Antibody variants against a Gammaproteobacteria ABM domain-containing protein

An aspartate projects from a helix at the heart of this site, with further acidic residues and several leucines nearby. It belongs to an ABM domain-containing protein from Gammaproteobacteria, and the binder facing it is an antibody Fv. All structures and binding outcomes here are computational estimates, and none has been measured.

Target sequence: MPTLPSDSVCSLAPVFAIQPDQVEAFKRLGEAMLQRTQSEPGCLYYGFCYDGATARCREGYRDAQALLAHLDNVGDLLEQAQAIATLERFEVFGAADQLEQLREPLAALNARFFVMAEGFRR

Starting design: VH: QVQLVQSGAEVKKPGSSVKVSCKASGYDLHVGRIHWVRQAPGQGLEWIGVIRPVTDYTAYNQKFKGRATITADKSTSTAYMELSSLRSEDTAVYYCARIVFPLLASPNGHAVWGQGTLVTVSS VL: QIQLTQSPSSLSASVGDRVTITCSASSSVNLEYWYQQKPGKAPKAWIYKASNLASGVPSRFSGSGSGTDYTLTISSLQPEDFATYYCQQSSSDPLTFGGGTKVEIK

A model of the two together, with the target as the first chain:
């Protein structure tokens, strides 16, 4: 049997703390981002998840450039989201060579980078 | 360093078309957007439209809808703007620009403009 | 469509003067850029995110404001600062520019 492919996905793990009276407005922004993201050929999975006024997004990209393209594609919607929510965490996971491409572009978001030690993806 | 290099100046007759190119280097066209903006002599900046090459989405200023066509060739990292049915009032310098959303902007990673392409429409 | 109105449309000033340029939006925006443009040249990003200086921009420049009212200030005008300045927003489609403010030698 061939060995499983190494996990080369660049994933994001944002955490938003939504203003309590703005949860439905945030969900509308999340739906708009989902619709716009569906056209991105480099996005592998994408979805907002909610626990009350806390939102997270499960999202993965083929590589660092696809991740950057996504942030540009939804940039205006992300700015609107930050008017009604605080971005409490912005974590990025991936291979070292991919994360090096992201350190400068994502510095303004206070991104924290986690280098993949070893992993696979079916 | 991101650079945008545009095609050279053109002289056109009324009723014809022009296609201006904008080649990107130091920047992958899969990432971000290219805006087209013109400036008539002595006038301000006027937005024509935008392309998002990652999704091929385009949007146009209503003033140019039906006459302007913006495309991108990702294999050559080149964007194009074609303006048809030219009139004398279309005489302007045409710019392409990569304008980064402020969320992602930094002291060195911000808006970058091409050098401009003078299009002169005269009979 | 959001209109950006710059004031004044032109001004004459001497080297060393303090210059203030305003940009008013027809509805609330996050102002993206101020550009500097010299004759025959493309605009250059000067101030991004309303108040942050692009690399290489002298500290005599500053930007401020929020909502509908924004300013660009030059604390002590220098010969190289004579240019036209434009504000720009894209918080709402379409992208729009102010009409420009031409800063000329008195």
């Amino acid at each position: 049997m061939p060995t499983l492919p190494s996990d080369s996905v660049c994933s994001l793990a944002p955490v938003f703390a939504i203003q309590p009276d703005q949860v439905e407005a945030f969900k509308r922004l999340g739906e708009a981002m989902l619709q716009r993201t569906q056209s991105e050929p480099g996005c592998l999975y994408y979805g907002f998840c909610y626990d009350g006024a806390t939102a997270r997004c499960r999202e993965g990209y083929r590589d660092a450039q696809a991740l950057l393209a996504h942030l540009d594609n939804v940039g205006d919607l992300l700015e609107q989201a930050q008017a009604i929510a605080t971005l409490e965490r912005f974590e990025v996971f991936g291979a070292a060579d991919q994360l090096e491409q992201l350190r400068e572009p994502l510095a303004a978001l206070n991104a924290r980078f986690f280098v993949m030690a070893e992993g696979f993806r079916r | 360093q991101v650079q945008l290099v545009q095609s050279g100046a053109e002289v056109k007759k009324p009723g014809s078309s022009v296609k201006v190119s904008c080649k990107a280097s130091g920047y992958d066209l899969h990432v971000g957007r290219i805006h087209w903006v013109r400036q008539a002599p002595g006038q301000g900046l006027e937005w024509i439209g935008v392309i998002r090459p990652v999704t091929d989405y385009t949007a146009y200023n209503q003033k140019f809808k039906g006459r302007a066509t913006i495309t991108a060739d990702k294999s050559t990292s080149t964007a194009y703007m074609e303006l048809s049915s030219l009139r004398s009032e279309d005489t302007a310098v045409y710019y392409c620009a990569r304008i980064v959303f402020p969320l992602l902007a930094s002291p060195n990673g911000h808006a970058v403009w091409g050098q401009g392409t003078l299009v002169t429409v005269s009979s | 469509q959001i209109q950006l109105t710059q004031s004044p449309s032109s001004l004459s000033a001497s080297v060393g003067d303090r210059v203030t340029i305003t940009c008013s939006a027809s509805s609330s925006v996050n102002l993206e850029y101020w550009y500097q443009q010299k004759p025959g040249k493309a605009p250059k990003a000067w101030i991004y995110k309303a108040s942050n200086l692009a690399s290489g921009v002298p500290s005599r420049f500053s930007g401020s404001g929020s909502g509908t009212d924004y300013t660009l200030t030059i604390s002590s005008l220098q010969p190289e600062d004579f240019a036209t300045y434009y504000c720009q927003q894209s918080s709402s489609d379409p992208l729009t520019f102010g009409g420009g403010t031409k800063v000329e030698i008195k």

Numbering is sequential along each chain and follows no antibody scheme. Binder residues are labelled heavy or light, and unlabelled residues are the target's.

At the start, the central aspartate, Asp72, forms a salt bridge with heavy Arg33 in CDR-H1. From CDR-H3, heavy Phe101 lies across Asp72, Gly75 and Asp76, heavy Leu103 meets Leu78, Glu79 and Leu109, and heavy Leu104 rests on Leu71. Each mutant is built on and compared with the working design, the best one so far.

The first mutant changes heavy valine 31 to isoleucine and heavy serine 106 to asparagine. The valine, in CDR-H1, sits against Gln65 and Leu68, while the serine, in CDR-H3, grazes Glu104. Predicted affinity is about the same, and neither edit is kept. Both new residues repeat the old contacts, so their extra bulk seems to add nothing.

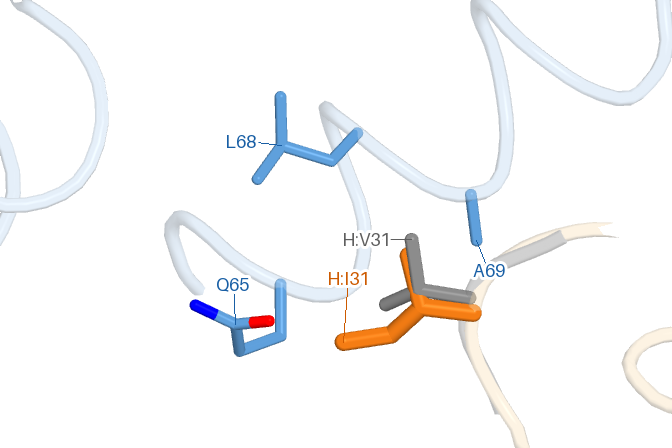
Heavy valine 31 to isoleucine beside Gln65, Leu68 and Ala69, with the old side chain gray, the new one orange and target residues blue. Each close-up shows one of several predicted models, with close polar atoms joined by dashes; only those that persist from model to model count as bonds in the text.

Next, heavy histidine 30 to tyrosine is paired with light glutamate 32 to tyrosine. The histidine skims Ala69, and the glutamate, in CDR-L1, has no consistent target partner. Predicted affinity is much higher, and this becomes the working design. Light Tyr32 lies against Glu79 and hydrogen bonds to it, whereas heavy Tyr30 still only skims Ala69. Heavy Arg52 also picks up Asn73, while heavy Phe101 leaves Asp72. Trading a negative charge for a hydrogen bond donor beside an acidic helix is the likely benefit, though neither edit is tested alone.

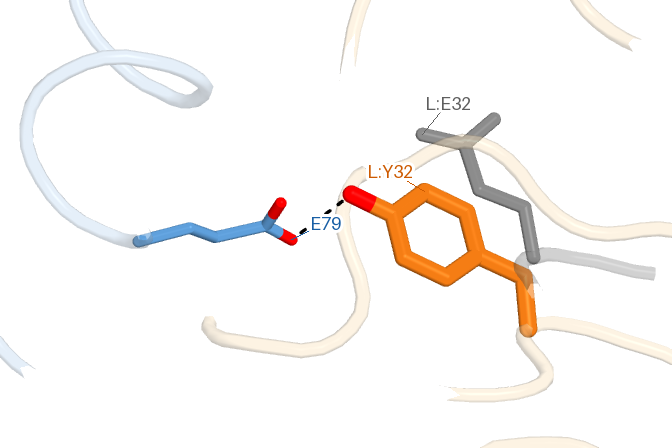
Light glutamate 32 to tyrosine, shown with Glu79.

Heavy valine 54 to methionine, heavy serine 106 to lysine and light serine 91 to arginine come together. The valine, in CDR-H2, contacts Ala69 and Asn73, heavy Ser106 now hydrogen bonds to Glu104, and light Ser91, in CDR-L3, brushes Asp76 and Glu79. The mutant is dropped, its predicted affinity far lower. It cannot be placed reliably on the target, so contacts offer no explanation.

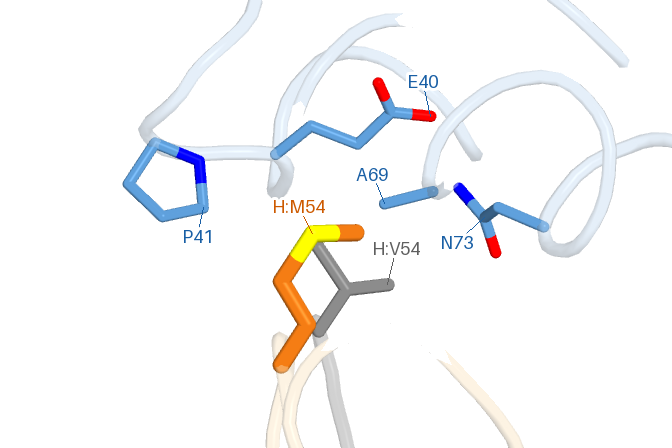
Heavy valine 54 to methionine near Glu40, Pro41, Ala69 and Asn73.

A single edit, light serine 91 to glycine, removes the side chain that brushes Asp76 and Glu79. Predicted affinity hardly moves, and the serine stays. The glycine makes no lasting contact, which suggests that the serine contributes little.

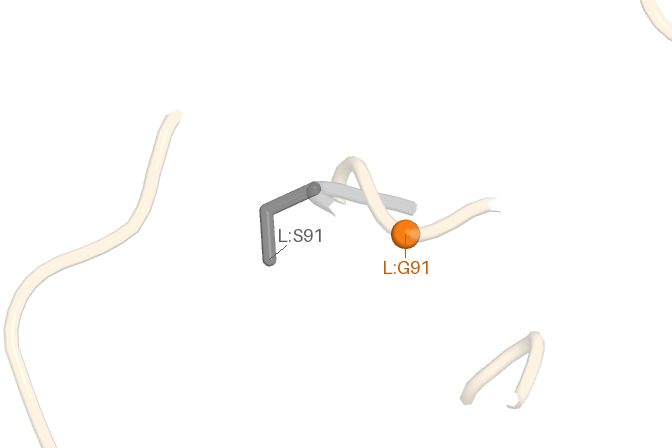
Light serine 91 to glycine, with the old binder laid onto the new pose and no target residue near enough to draw.

Another mutant takes heavy phenylalanine 101 to tryptophan and light leucine 31 to serine. The phenylalanine covers Gly75 and Asp76, while the leucine has no regular contact. Predicted affinity is lower, so both edits are set aside. The tryptophan reaches Asp72 and adds a backbone hydrogen bond, but heavy Arg33 loses its own backbone bond and close fit there. The two may compete for Asp72, or light Leu31 may help support the loops.

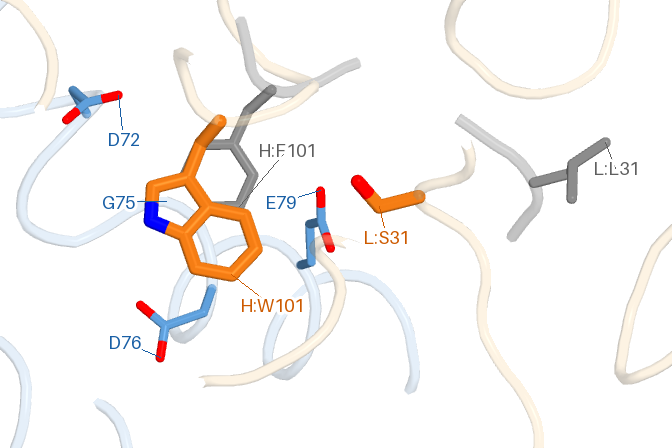
Heavy phenylalanine 101 to tryptophan and light leucine 31 to serine, with Asp72, Gly75, Asp76 and Glu79.

In the heavy chain, glycine 32 to arginine joins leucine 103 to asparagine and asparagine 108 to lysine. The leucine nestles against Leu78 and Leu109, the glycine just reaches Asp72, and the asparagine grazes Glu104. Predicted affinity is much lower, and nothing carries forward. No dependable bound arrangement emerges. A polar amide would plausibly suit the leucine patch poorly, but either long basic side chain could also be responsible.

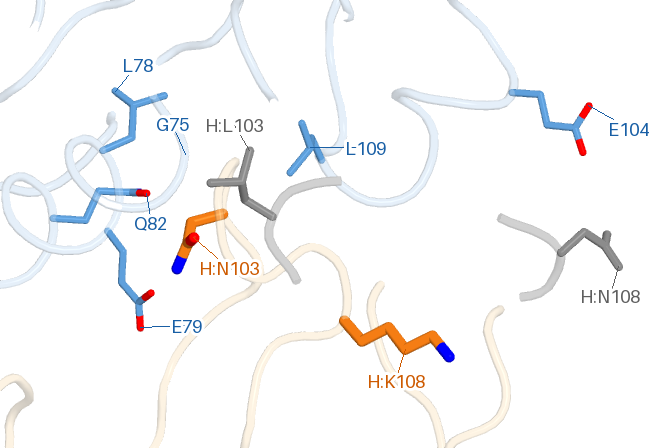
Heavy leucine 103 to asparagine and heavy asparagine 108 to lysine, around Leu78, Glu79, Glu104 and Leu109.

The next edits are heavy proline 102 to aspartate, light tyrosine 32 to glycine and light serine 91 to arginine. The tyrosine hydrogen bonds to Glu79, which the proline and serine touch only faintly. With predicted affinity far lower, the working design stands. Heavy Asp102 puts a negative charge near Glu79, and neither new light residue engages the target. Repulsion and the lost tyrosine contact probably compound each other.

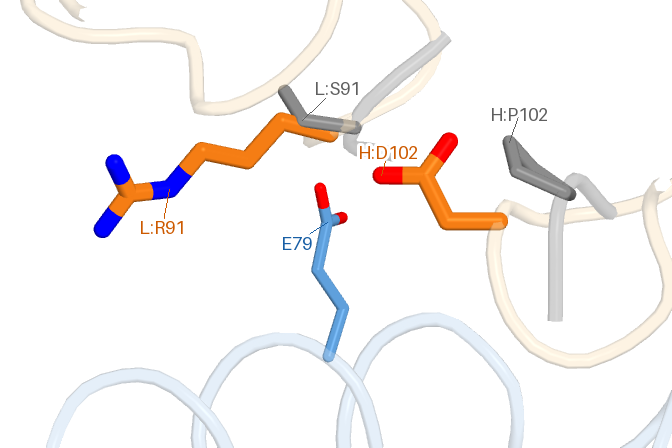
Heavy proline 102 to aspartate and light serine 91 to arginine, with Glu79.

Heavy tyrosine 30 to tryptophan is combined with heavy glycine 32 to alanine and heavy phenylalanine 101 to proline. The tyrosine and glycine skim Ala69 and Asp72 respectively, and the phenylalanine covers Gly75 and Asp76. Predicted affinity is essentially unchanged, and the edits are not retained. Heavy Trp30 spreads over Gln65, Ala66 and Ala69, while the alanine and proline make only glancing contacts. A gain in CDR-H1 may offset a loss in CDR-H3.

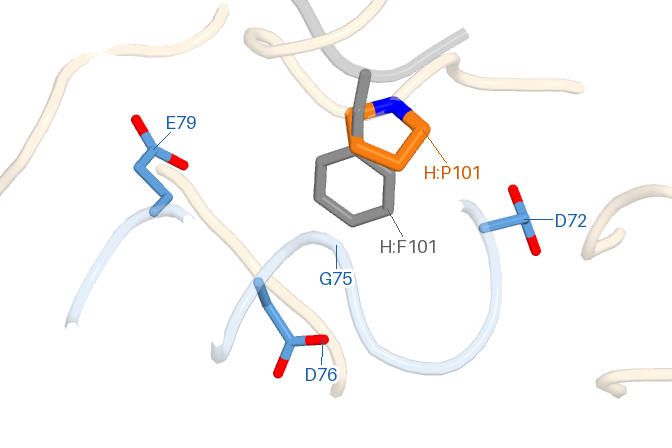
Heavy phenylalanine 101 to proline beside Asp72, Gly75, Asp76 and Glu79.

Within CDR-L1, light asparagine 30 to tyrosine accompanies light tyrosine 32 to methionine. Of the old residues, only the tyrosine engages the target, at Glu79. Predicted affinity comes out much lower, and the pair is discarded. The new tyrosine lies against Glu79 without a hydrogen bond, the methionine finds no partner, and heavy Arg33 loosens its hold on Asp72. A ring nearby apparently cannot replace a well-placed hydroxyl in this design.

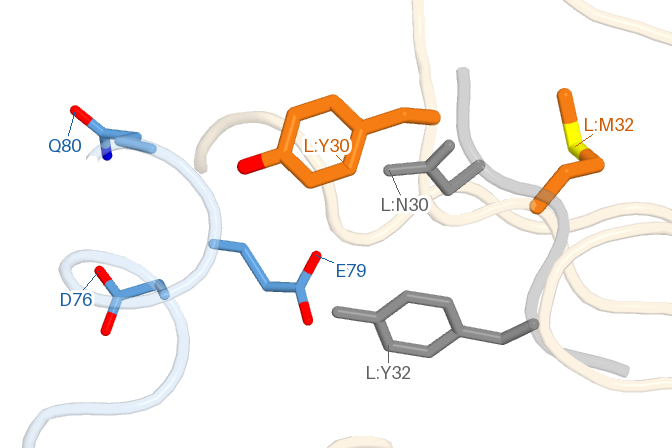
Light asparagine 30 to tyrosine and light tyrosine 32 to methionine, near Asp76, Glu79 and Gln80.

A further heavy chain mutant changes arginine 33 to lysine, threonine 55 to histidine and phenylalanine 101 to histidine. The arginine holds Asp72 through charge, hydrogen bonds and close packing, the threonine meets Ser39 and Glu40, and the phenylalanine covers Gly75 and Asp76. Predicted affinity is far lower, and none is adopted. The lysine retains only the salt bridge. Heavy His55 hydrogen bonds to Asn73 and heavy His101 bonds along the acidic helix, while heavy Val31 leaves Gln65 and Leu68. The new polar contacts seem not to repay the lost fit, perhaps because lysine lacks arginine's broad, flat hydrogen bonding group.

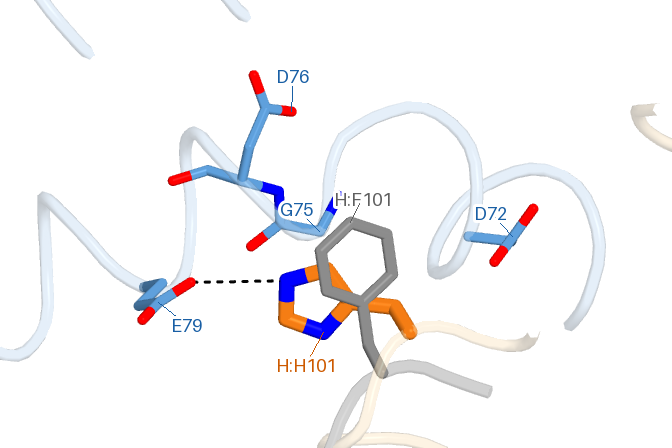
Heavy phenylalanine 101 to histidine among Asp72, Gly75, Asp76 and Glu79.

Heavy serine 106 to lysine returns, now with light lysine 49 to arginine in CDR-L2. The serine hydrogen bonds to Glu104, and light Lys49 has no stable contact. Much lower predicted affinity rules the pair out. Heavy Lys106 merely grazes Glu104 and Pro105, and light Arg49 brushes Ala108. Heavy Arg33 gains a salt bridge to Asp76 but gives up part of its grip on Asp72. That shift and the lost serine bond are both plausible causes.

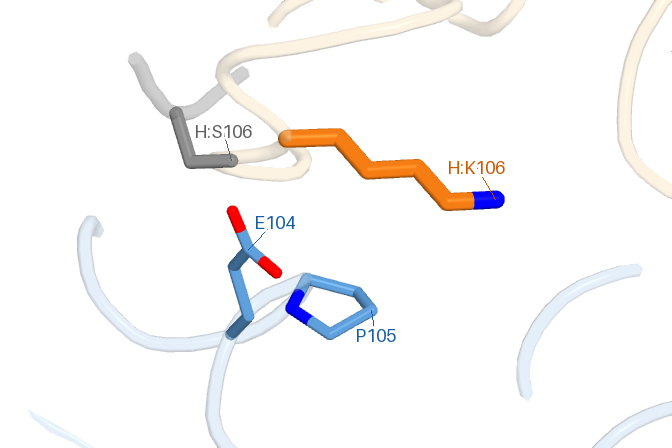
Heavy serine 106 to lysine next to Glu104 and Pro105.

Heavy valine 31 to lysine is tried with light serine 92 to lysine. The valine rests on Gln65 and Leu68, and the serine just reaches Asp76. Predicted affinity is far lower, leaving the working design as it is. The modelled complex is too uncertain to read, although a charge against Leu68 would be expected to fit worse than a compact hydrophobic group.

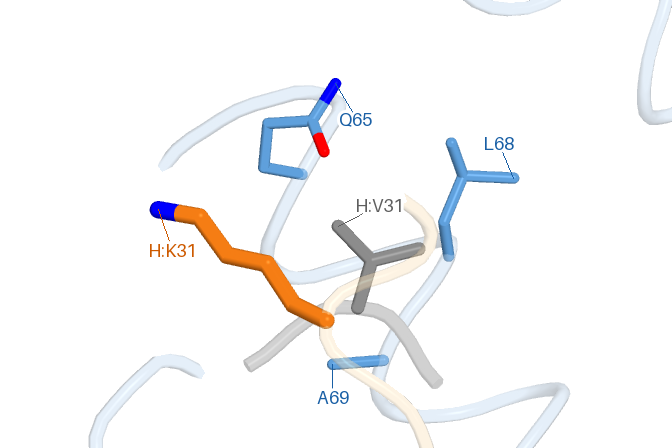
Heavy valine 31 to lysine beside Gln65, Leu68 and Ala69.

Then come heavy aspartate 28 to asparagine, heavy phenylalanine 101 to tryptophan and heavy leucine 103 to phenylalanine. The aspartate skims Gln65, the phenylalanine covers Gly75 and Asp76, and the leucine meets Leu78 and Leu109. Predicted affinity is higher, and all three enter the working design. Heavy Trp101 adds packing and hydrogen bonds at Asp72, heavy Phe103 extends to Gly75 and Glu79, and heavy Asn28 remains peripheral. Heavy Arg52 gains a salt bridge to Asp76, while light Tyr32 loses its hydrogen bond. Fuller aromatic coverage of the helix probably helps, but the earlier tryptophan mutant warns against crediting that edit alone.

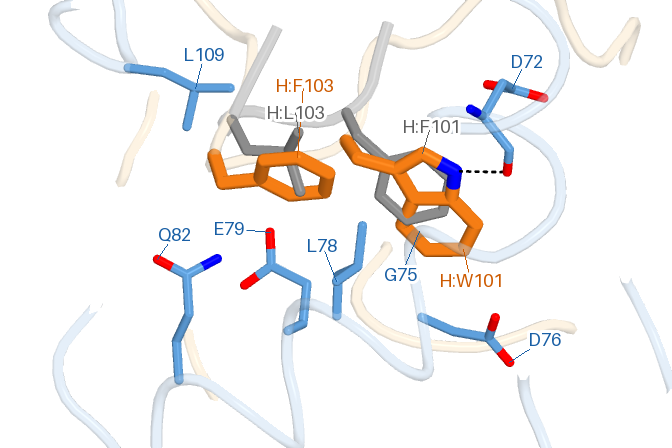
Heavy leucine 103 to phenylalanine and heavy phenylalanine 101 to tryptophan, with Asp72, Gly75, Asp76, Leu78, Glu79 and Leu109.

On this background, the heavy chain edits are asparagine 28 to methionine, tryptophan 101 to methionine and proline 102 to leucine. The asparagine skims Gln65, the tryptophan spans Asp72, Gly75 and Asp76, and the proline now leans on Glu79. Predicted affinity is much lower, and the set is dropped. Heavy Met28 stays marginal, heavy Met101 loses Asp72, and heavy Leu102 trades packing for a backbone hydrogen bond to Glu79. Losing the indole's contacts and the proline's stiffness may both matter.

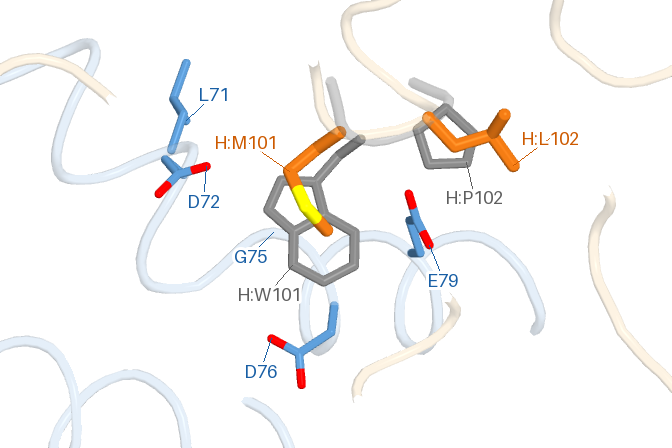
Heavy tryptophan 101 to methionine and heavy proline 102 to leucine, near Leu71, Asp72, Gly75, Asp76 and Glu79.

Heavy glycine 109 to asparagine alters a CDR-H3 residue with no persistent target contact. This single edit gives higher predicted affinity and is carried forward. The asparagine hydrogen bonds to the backbone of Pro105, in a target loop, and likely supplies an extra anchor at the edge of the site.

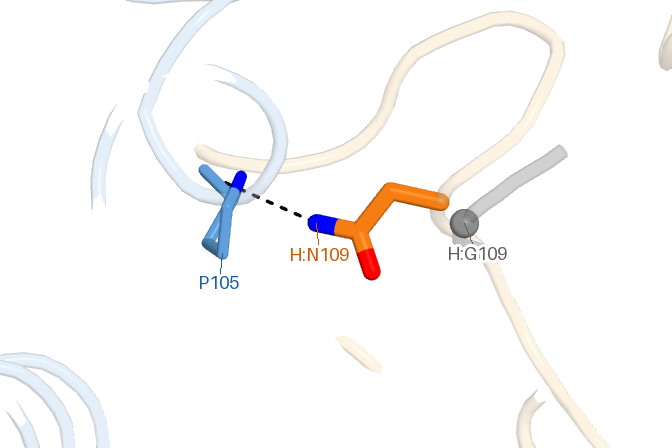
Heavy glycine 109 to asparagine beside Pro105.

Heavy asparagine 108 to aspartate is grouped with light tyrosine 32 to isoleucine and light serine 90 to glutamine. The asparagine grazes Glu104, the tyrosine by now only brushes Glu79, and the serine has no target partner. Predicted affinity stays about level, and the edits are left out. None of the replacements engages the target. The tyrosine seems to matter less now that CDR-H3 covers Glu79.

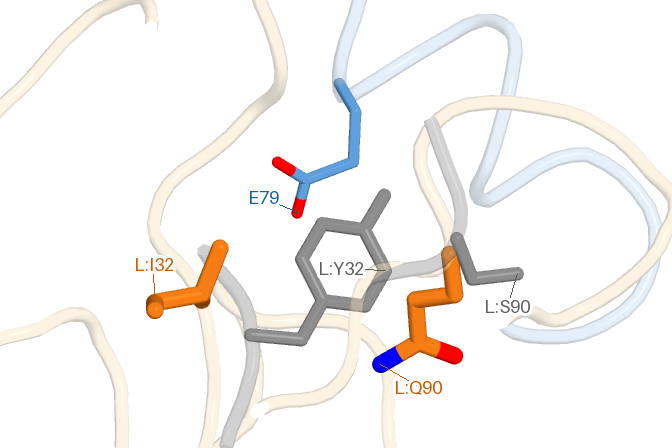
Light tyrosine 32 to isoleucine and light serine 90 to glutamine, with Glu79.

Heavy glycine 32 to lysine puts a long side chain where the glycine just reaches Asp72. Predicted affinity is lower, so the glycine remains. The lysine lies against Asp72 without forming a salt bridge. It may crowd the loop or bury an unpaired charge, but the contacts do not settle this.

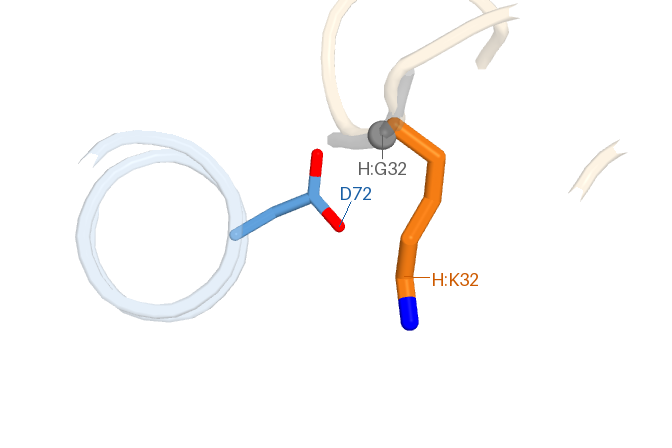
Heavy glycine 32 to lysine beside Asp72.

The best design overall is the one that added heavy Asn109. It also carries heavy Asn28, heavy Tyr30, heavy Trp101, heavy Phe103 and light Tyr32. Its predicted affinity is much higher than that of the starting design, and its interface is modelled with confidence.

Final design: VH: QVQLVQSGAEVKKPGSSVKVSCKASGYNLYVGRIHWVRQAPGQGLEWIGVIRPVTDYTAYNQKFKGRATITADKSTSTAYMELSSLRSEDTAVYYCARIVWPFLASPNNHAVWGQGTLVTVSS VL: QIQLTQSPSSLSASVGDRVTITCSASSSVNLYYWYQQKPGKAPKAWIYKASNLASGVPSRFSGSGSGTDYTLTISSLQPEDFATYYCQQSSSDPLTFGGGTKVEIK

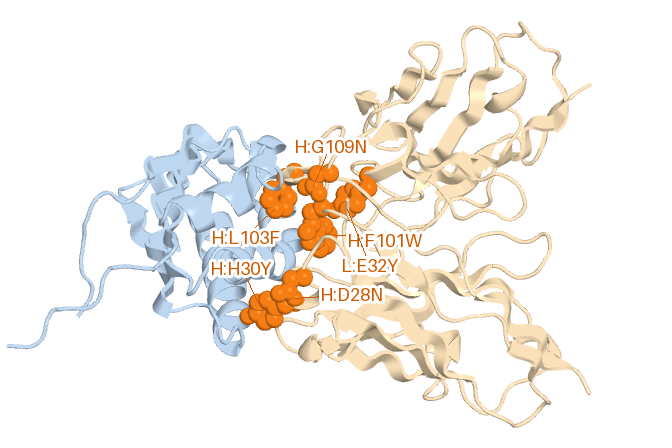
The whole final complex, with the target pale blue, the binder pale orange and side chains that differ from the start as orange spheres.

The predictions favor a binder that surrounds Asp72 and covers the adjoining hydrophobic surface. Heavy Arg33 and heavy Arg98 supply salt bridges to that aspartate. Tryptophan at heavy 101 and phenylalanine at heavy 103 work as a pair around heavy Pro102, and heavy Leu104 completes the cover over Leu71 and Leu109. At the edges, the favored residues are an aromatic at heavy 30, compact branched side chains at heavy 31, 54 and 55, a small polar residue at heavy 106, and asparagine at heavy 109, the only gain traced to a single edit. Tyrosine at light 32 appears most useful while it hydrogen bonds to Glu79.

The predictions argue against an acid near Glu79, a polar residue on the leucine patch, or anything that loosens heavy Arg33, although these lessons come from combined edits. They also discourage adding positive charge simply because the site is acidic: every mutant that puts lysine or arginine at a previously neutral position has lower predicted affinity.